# Reading a Nanobody Interface on the Sulfur Carrier TusA

## The site and the starting design

A cysteine followed directly by a proline marks the heart of this site. The target is the sulfurtransferase TusA from Actinomycetes, a member of a family that passes sulfur along on a conserved cysteine. The binder is a nanobody, which reaches the target through three loops: CDR1, CDR2 and CDR3. Both the structures and the binding outcomes here are computed from models of the two proteins together; none is measured.

Target sequence: MSAPGPGVALELDCRGRMCPLPVIDLARALPDLEVGQVVAVVADDVAARVDVPAWCRMRRQEYVGEDAAPDGVPRYLVRRTS

Starting nanobody: QVQLVESGGGSVQAGGSLRLSCAASGNTSSIKYYGWFRQAPGKEREGVAALIPFIDMAYYADSVKGRFTVSLDNAKNTVYLQMNSLKPEDTALYYCAATDEYIGGDGLREEDYAYWGQGTQVTVSA

Residues are numbered sequentially along each chain, not by an antibody scheme. The cysteine is the target's Cys19, and Pro20 begins a helix that continues through Val23, Ile24 and Arg28. A second helical stretch offers Asp51, Trp55, Met58 and Arg59. This starting nanobody is the first baseline, and a mutation joins the baseline only when its trial is predicted to improve binding.

## CDR1 and CDR2 over the target's helices

Q: I would be grateful to learn whether the Lys32Glu variant, changed in CDR1, is expected to keep, gain or lose binding to the target.

A: Likely to lose binding, by the model's estimate. The binder's Lys32 has no steady target contact, and with Glu32 the model finds no placement it trusts. The target's Arg28 lies nearby, so a negative charge might look welcome. The contacts do not explain the loss, and the baseline stays as it is.

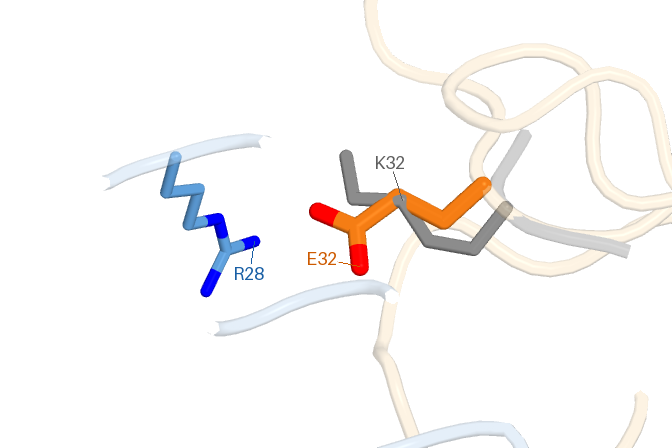
Close-up of Lys32Glu near the target's Arg28, with the old side chain gray, the new one orange and target residues blue. The close-ups each come from a single predicted structure, whose polar contacts are dashed; the text goes by what most predictions agree on, which may be fewer bonds.

Q: Should I expect Pro53Arg, in CDR2, to leave binding to the target intact, or change it?

A: Change it, much for the worse, according to the prediction. The binder's Pro53 only brushes the target's Arg59, and the Arg53 variant yields no reliable pose. One inference is that a second positive charge is unwelcome near Arg59. The mutation is not kept.

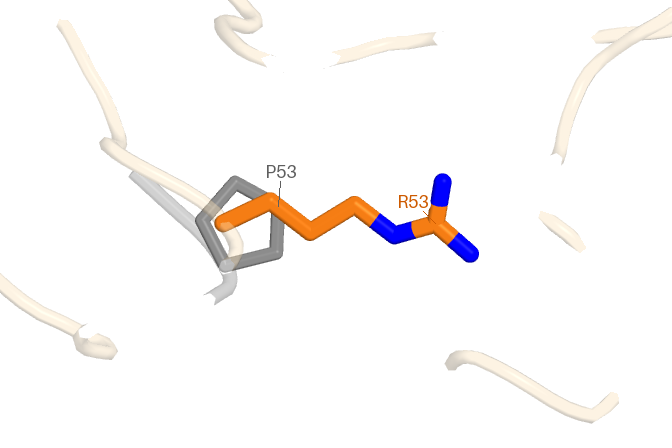
Close-up of Pro53Arg, where no target residue is close enough to be drawn.

Q: Can I order Ile52Met, also in CDR2, without worrying about losing binding?

A: No, binding is predicted to drop sharply. The binder's Ile52 rests against the target's Pro20, while the Met52 model has no dependable arrangement. Both side chains are hydrophobic, so polarity is not the issue; methionine's longer, more flexible shape may suit this spot less well. Ile52 stays.

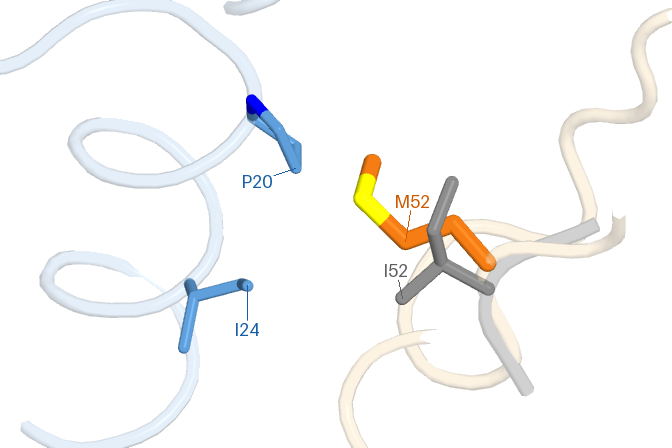
Close-up of Ile52Met with the target's Pro20 and Ile24.

Q: I would be grateful to learn whether the Tyr33Phe + Met57Leu variant, with one mutation in CDR1 and one in CDR2, is expected to keep, gain or lose binding.

A: Likely to keep it, with about the same predicted binding. Phe33 still packs against the target's Pro20, as Tyr33 does. Leu57 keeps Met57's contacts with Asp51 and Met58, gives up Trp55 and picks up Val23. The likely reason is that both replacements remain hydrophobic and similar in size. With no gain, the pair is not carried forward.

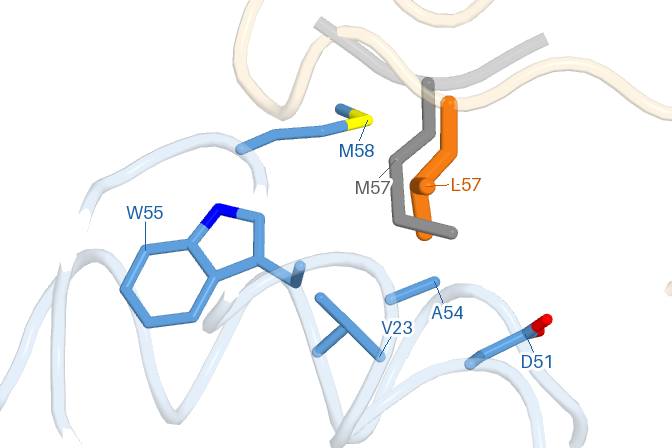
Close-up of Met57Leu with the target's Val23, Asp51, Ala54, Trp55 and Met58.

## CDR3 beside the cysteine

Q: Should I expect Gly104Ile, in CDR3, to leave binding to the target intact, or change it?

A: Change it, and greatly for the worse, in the prediction. The binder's Gly104 lies lightly against the target's Met18, Cys19 and Leu21; Ile104 leaves the model without a convincing pose. Tentatively, a purely hydrophobic side chain does not suit this spot. Glycine remains.

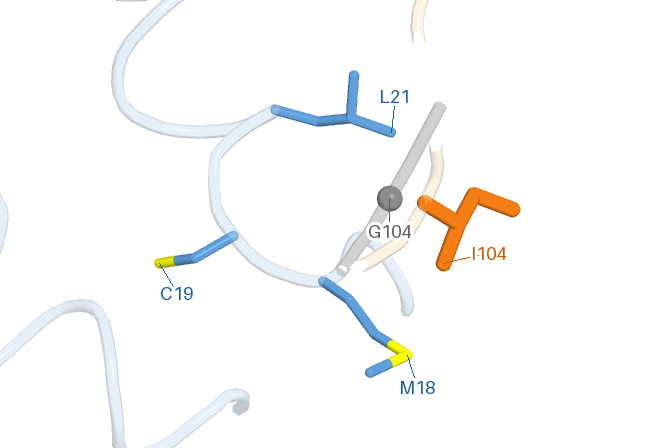
Close-up of Gly104Ile with the target's Met18, Cys19 and Leu21.

Q: Can I order Gly104Phe, at the same position, without worrying about losing binding?

A: No, a large drop is predicted. The comparison is again between glycine's light touches on Met18, Cys19 and Leu21 and a variant whose position cannot be modeled with confidence. An aromatic ring is hydrophobic too, so the same tentative inference applies. The baseline is unchanged.

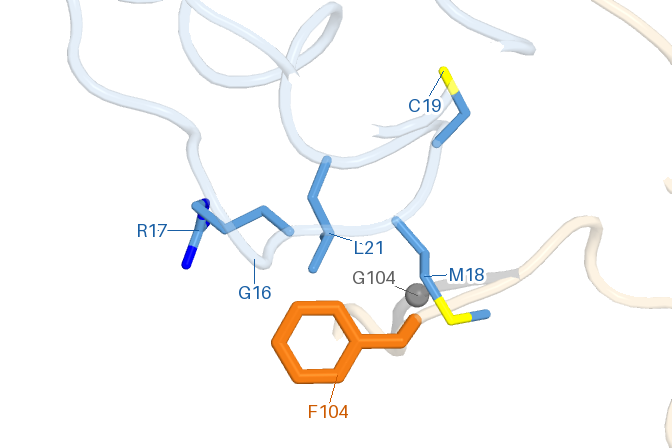
Close-up of Gly104Phe, laid onto the earlier design's pose, with the target's Gly16, Arg17, Met18, Cys19 and Leu21.

Q: I would be grateful to learn whether the Tyr102Asp + Gly105Ser variant, with both mutations in CDR3, is expected to keep, gain or lose binding.

A: Likely to gain binding, the model predicts. Tyr102 packs on the target's Ile24 and Arg28; Asp102 instead forms a salt bridge with Arg28. Gly105 gives up a backbone-to-backbone hydrogen bond with Cys19, and Ser105 only grazes Pro20. The binder's Lys32 also comes close to Arg28, a pairing of like charges. The new opposite-charge pair is a plausible reason for the gain, but the two mutations are not separated. Both enter the baseline.

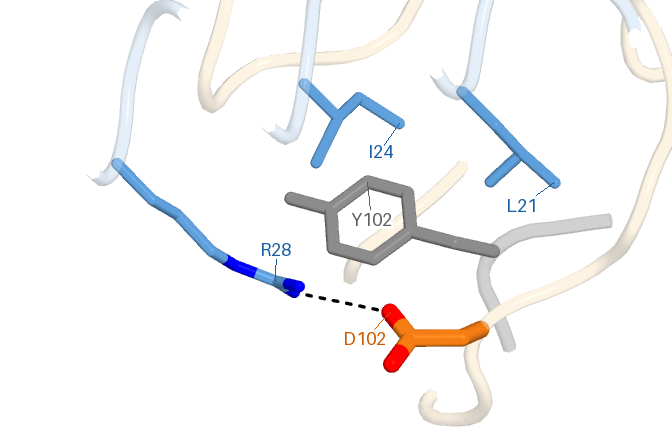
Close-up of Tyr102Asp with the target's Leu21, Ile24 and Arg28.

## CDR2 from Arg28 to Asp51

Q: Should I expect Phe54Ile to leave binding to the target intact, or change it?

A: Leave it intact, or nearly so, by prediction. Phe54 packs on the target's Ile24, Ala27 and Arg28, and its backbone hydrogen-bonds to Arg59. Ile54 loses only Ala27 from that set. Apparently a hydrophobic side chain is enough here, aromatic or not. Phe54 remains in the baseline.

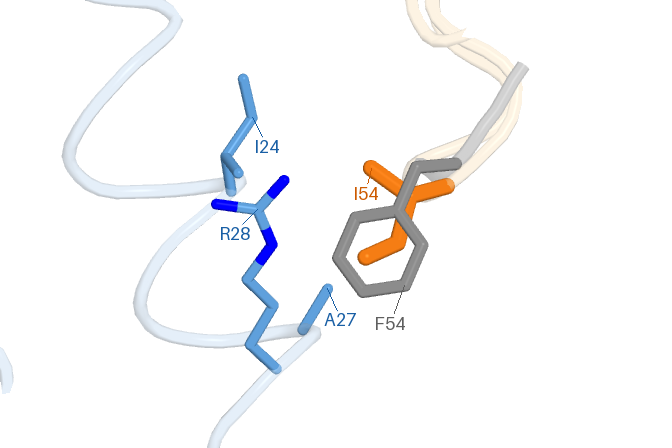
Close-up of Phe54Ile with the target's Ile24, Ala27 and Arg28.

Q: Can I order Tyr59Asn without worrying about losing binding?

A: No, binding likely drops in the model. Tyr59 packs on the target's Pro20 and Asp51 and shares a hydrogen bond with Asp51. Asn59 retains just a faint touch on Pro20. The smaller side chain, lacking an aromatic ring, probably cannot cover the same ground. Tyr59 stays.

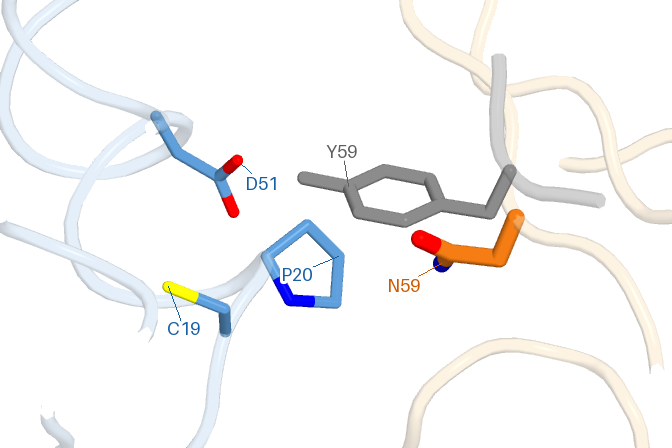
Close-up of Tyr59Asn with the target's Cys19, Pro20 and Asp51.

Q: I would be grateful to learn whether the Phe54Ile + Asp106Ser variant, which joins a CDR2 mutation to one in CDR3, is expected to keep, gain or lose binding.

A: Likely to lose binding, the prediction says. Ile54 still packs on the target's Ile24 and Arg28 but loses Ala27 and the backbone hydrogen bond to Arg59. At position 106, aspartate and serine alike make only slight contact with Cys19 and Pro20. Since Phe54Ile alone is predicted to be harmless, suspicion falls on Asp106Ser or on the combination; the contacts do not settle which. Neither mutation is kept.

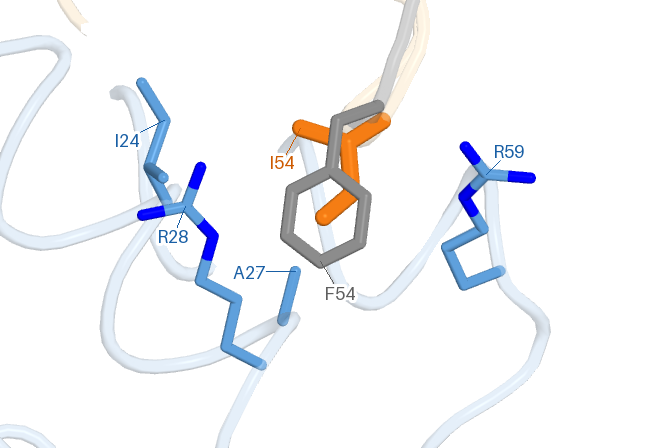
Close-up of Phe54Ile with the target's Ile24, Ala27, Arg28 and Arg59.

Q: Should I expect Asp56Gly to leave binding to the target intact, or change it?

A: Change it, for the better, in the model's view. The contacts give little reason: Asp56 and Gly56 both lightly touch the target's Met58 and Arg59. Losing a negative charge near an arginine would not obviously help. Perhaps glycine's small size and flexibility let the loop settle more easily, but that is only an inference. Gly56 joins the baseline.

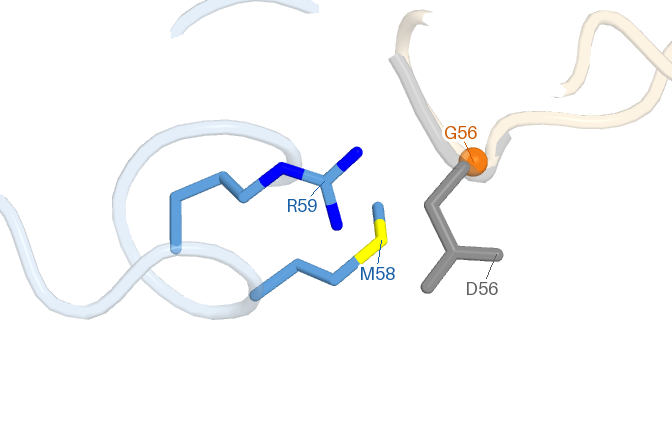
Close-up of Asp56Gly with the target's Met58 and Arg59.

Q: Can I order Tyr33Pro + Tyr59Met, spanning CDR1 and CDR2, without worrying about losing binding?

A: No, the predicted loss is large. Tyr33 now has only light contact with the target's Pro20 and Ile24, and Pro33 has nothing steady. Met59 still packs on Pro20 but loses Asp51, including the hydrogen bond. Elsewhere, the binder's Ile52 gains Ile24 while Met57 loses Trp55. Methionine's inability to replace tyrosine's hydrogen bond may contribute, though the trial cannot divide the blame. Both tyrosines stay.

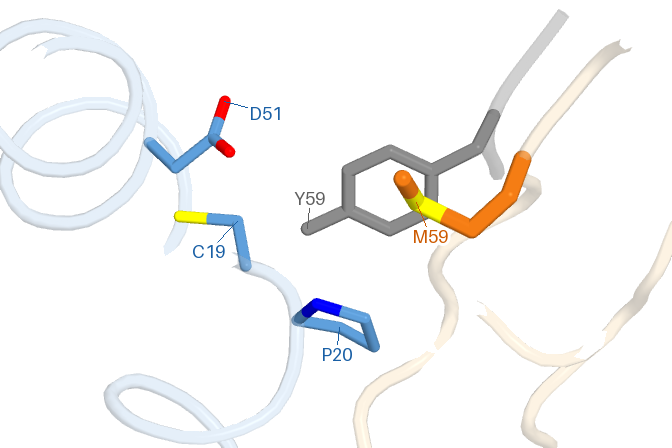
Close-up of Tyr59Met with the target's Cys19, Pro20 and Asp51.

## CDR3 between Arg28 and Pro20

Q: I would be grateful to learn whether the Asp102Leu + Asp106Glu variant is expected to keep, gain or lose binding.

A: Likely to lose binding, as predicted. In the current baseline's model, Asp102 makes only light contact with the target's Arg28. Leu102 lightly touches Arg28, Leu21 and Ile24, so it reaches more residues without doing better. Glu106 keeps Asp106's slight contacts with Cys19 and Pro20. Removing the negative charge opposite Arg28 is a reasonable suspect, but the mutations came together. The baseline holds.

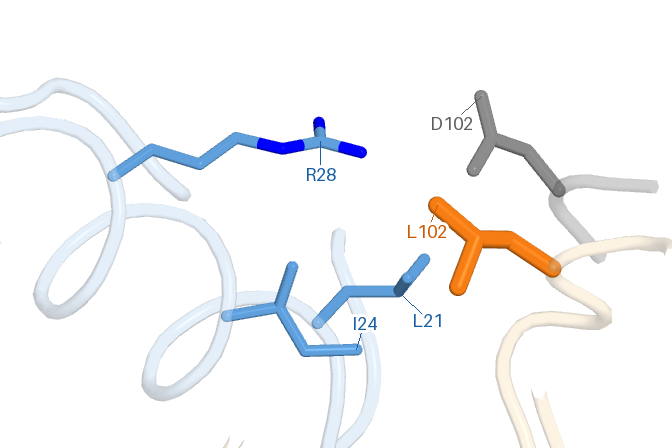
Close-up of Asp102Leu with the target's Leu21, Ile24 and Arg28.

Q: Should I expect Ser105Lys to leave binding to the target intact, or change it?

A: Change it, for the worse, by the model's reckoning. Ser105 and Lys105 both just graze the target's Cys19 and Pro20, so the contact pattern does not account for the loss. An added positive charge may be unhelpful on a site that already carries arginines. Ser105 remains.

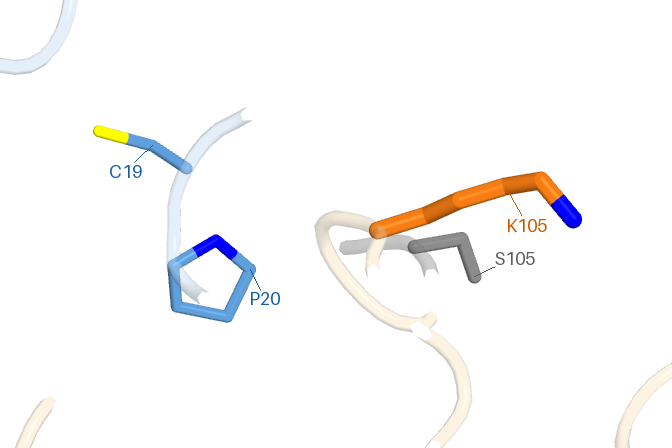
Close-up of Ser105Lys with the target's Cys19 and Pro20.

Q: Can I order Ile103Thr + Asp106Tyr without worrying about losing binding?

A: No, binding likely drops, according to the prediction, despite some new contacts. Tyr106 packs on the target's Cys19, Pro20 and Asp51 and hydrogen-bonds with Asp51. Thr103 adds a light touch on Pro20 to Ile103's touch on Leu21, and Asp102 now packs on Ile24. In exchange, Tyr59 loses its hydrogen bond to Asp51 and Met57 loses Val23. Perhaps the new tyrosine displaces a better-suited one, though neither mutation is isolated. The pair is set aside.

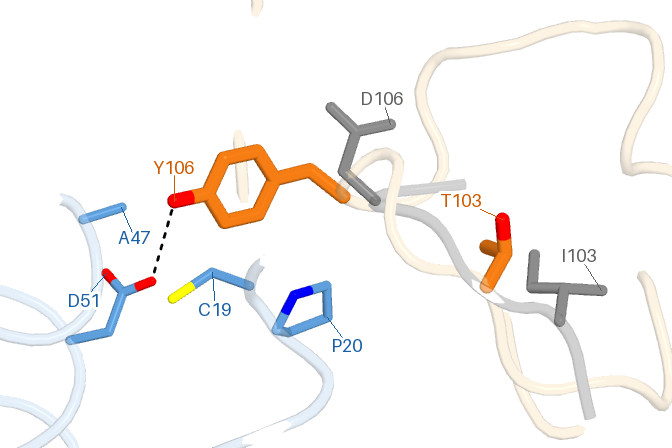
Close-up of Asp106Tyr + Ile103Thr with the target's Cys19, Pro20, Ala47 and Asp51.

## Across the three loops

Q: I would be grateful to learn whether the Gly56Thr variant, in CDR2, is expected to keep, gain or lose binding.

A: Likely to lose binding, the model suggests. Gly56 only brushes the target's Met58 and Arg59, whereas Thr56 gains a hydrogen bond to Arg59. Yet neighboring Ile55 loses its backbone hydrogen bonds to Trp55 and Arg59. The bulkier residue probably disturbs the loop, costing more than it brings. Gly56 stays.

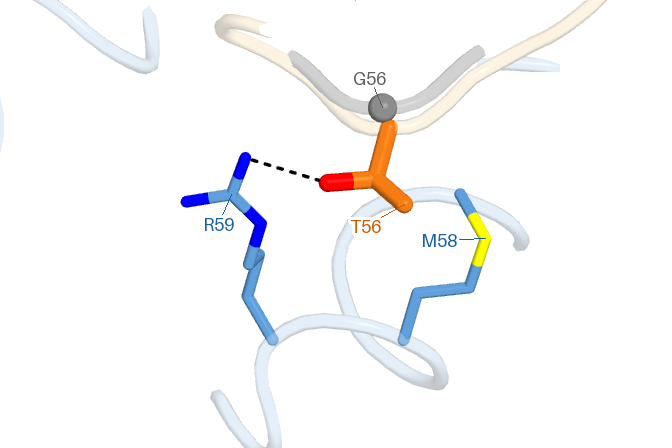
Close-up of Gly56Thr with the target's Met58 and Arg59.

Q: Should I expect Ile103Leu, in CDR3, to leave binding to the target intact, or change it?

A: Leave it intact, with predicted binding about the same. Both side chains make the same faint contact with the target's Leu21. They are also alike in size and hydrophobicity, which plausibly explains the result. Ile103 remains in the baseline.

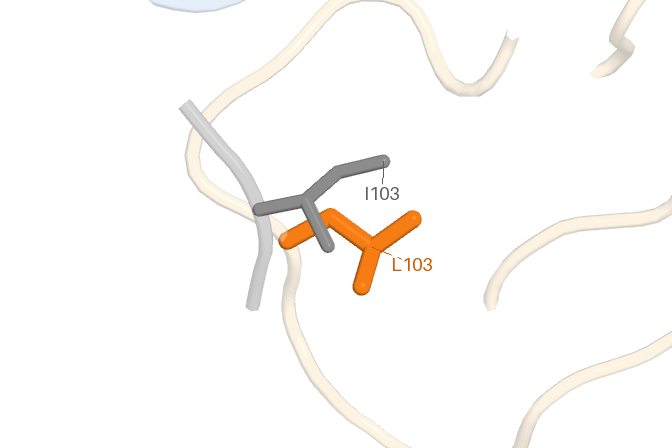
Close-up of Ile103Leu, where no target residue is close enough to be drawn.

Q: Can I order Tyr33Val, in CDR1, without worrying about losing binding?

A: No, a drop in binding is predicted. Tyr33 lightly touches the target's Pro20 and Ile24, and Val33 keeps no steady contact. Valine is smaller and has no aromatic ring, so it probably falls short of this surface. Tyr33 stays.

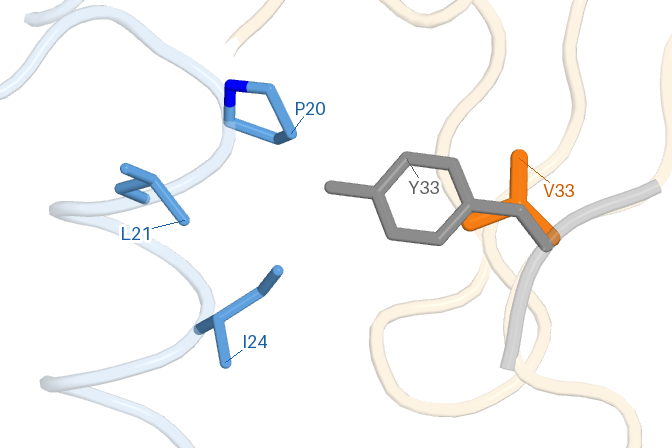
Close-up of Tyr33Val with the target's Pro20, Leu21 and Ile24.

Q: I would be grateful to learn whether the Gly104Glu variant, in CDR3, is expected to keep, gain or lose binding.

A: Likely to gain binding, in the prediction. Gly104 merely touches the target's Leu21; Glu104 packs on Leu21 and forms a salt bridge with Arg17. The opposite charges offer a plausible reason, one unavailable to isoleucine or phenylalanine at this position. Glu104 enters the baseline.

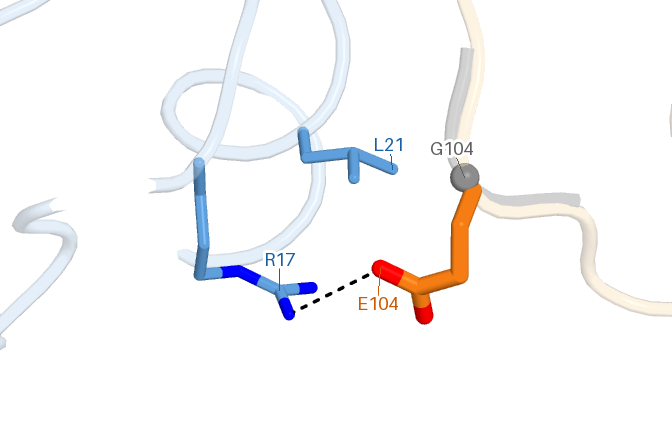
Close-up of Gly104Glu with the target's Arg17 and Leu21.

## The finished interface

The last baseline is the overall best. It carries Asp56Gly, Tyr102Asp, Gly104Glu and Gly105Ser, and is predicted to bind far better than the starting nanobody. Confidence in its modeled interface is moderate, and whether it truly binds is unknown.

Final nanobody: QVQLVESGGGSVQAGGSLRLSCAASGNTSSIKYYGWFRQAPGKEREGVAALIPFIGMAYYADSVKGRFTVSLDNAKNTVYLQMNSLKPEDTALYYCAATDEDIESDGLREEDYAYWGQGTQVTVSA

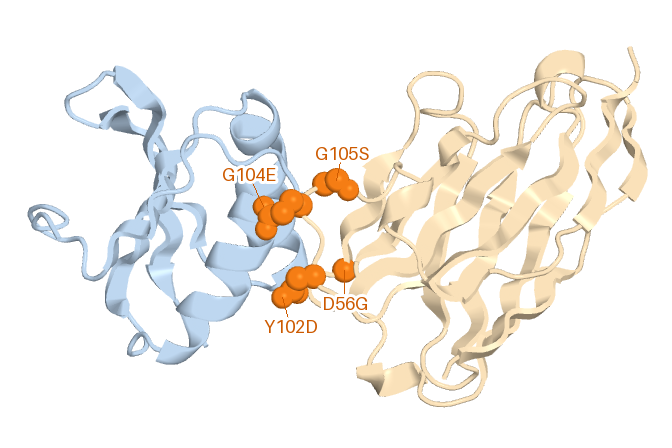
The whole final complex, with the target pale blue, the binder pale orange and the side chains that differ from the start shown as orange spheres.

## What this target wants from a binder

The predictions favor a hydrophobic base in CDR1 and CDR2. Around the target's Pro20 and Ile24, they favor Ile52 over methionine and an aromatic residue at position 33: valine is worse, while phenylalanine is tolerated alongside Met57Leu. Position 54 accepts phenylalanine or isoleucine, and position 57 appears to accept methionine or leucine. Tyr59 deserves protection, since it joins packing on Pro20 to a hydrogen bond with Asp51, and both variants that replace it are predicted to lose binding.

CDR3 favors acids where they can meet the target's arginines: Asp102 with Arg28, and Glu104 with Arg17. The evidence is cleaner for Glu104, tested alone, than for Asp102, which always changes with a partner. Negative charge is no general remedy, as Lys32Glu shows.

The predictions advise against hydrophobic side chains at position 104, arginine at position 53, lysine at position 105 and threonine in place of Gly56. Asp106 is best left alone, with the doubt that its mutations were only tried in pairs. More contacts do not guarantee better predicted binding; what matters is also what the rest of the interface gives up.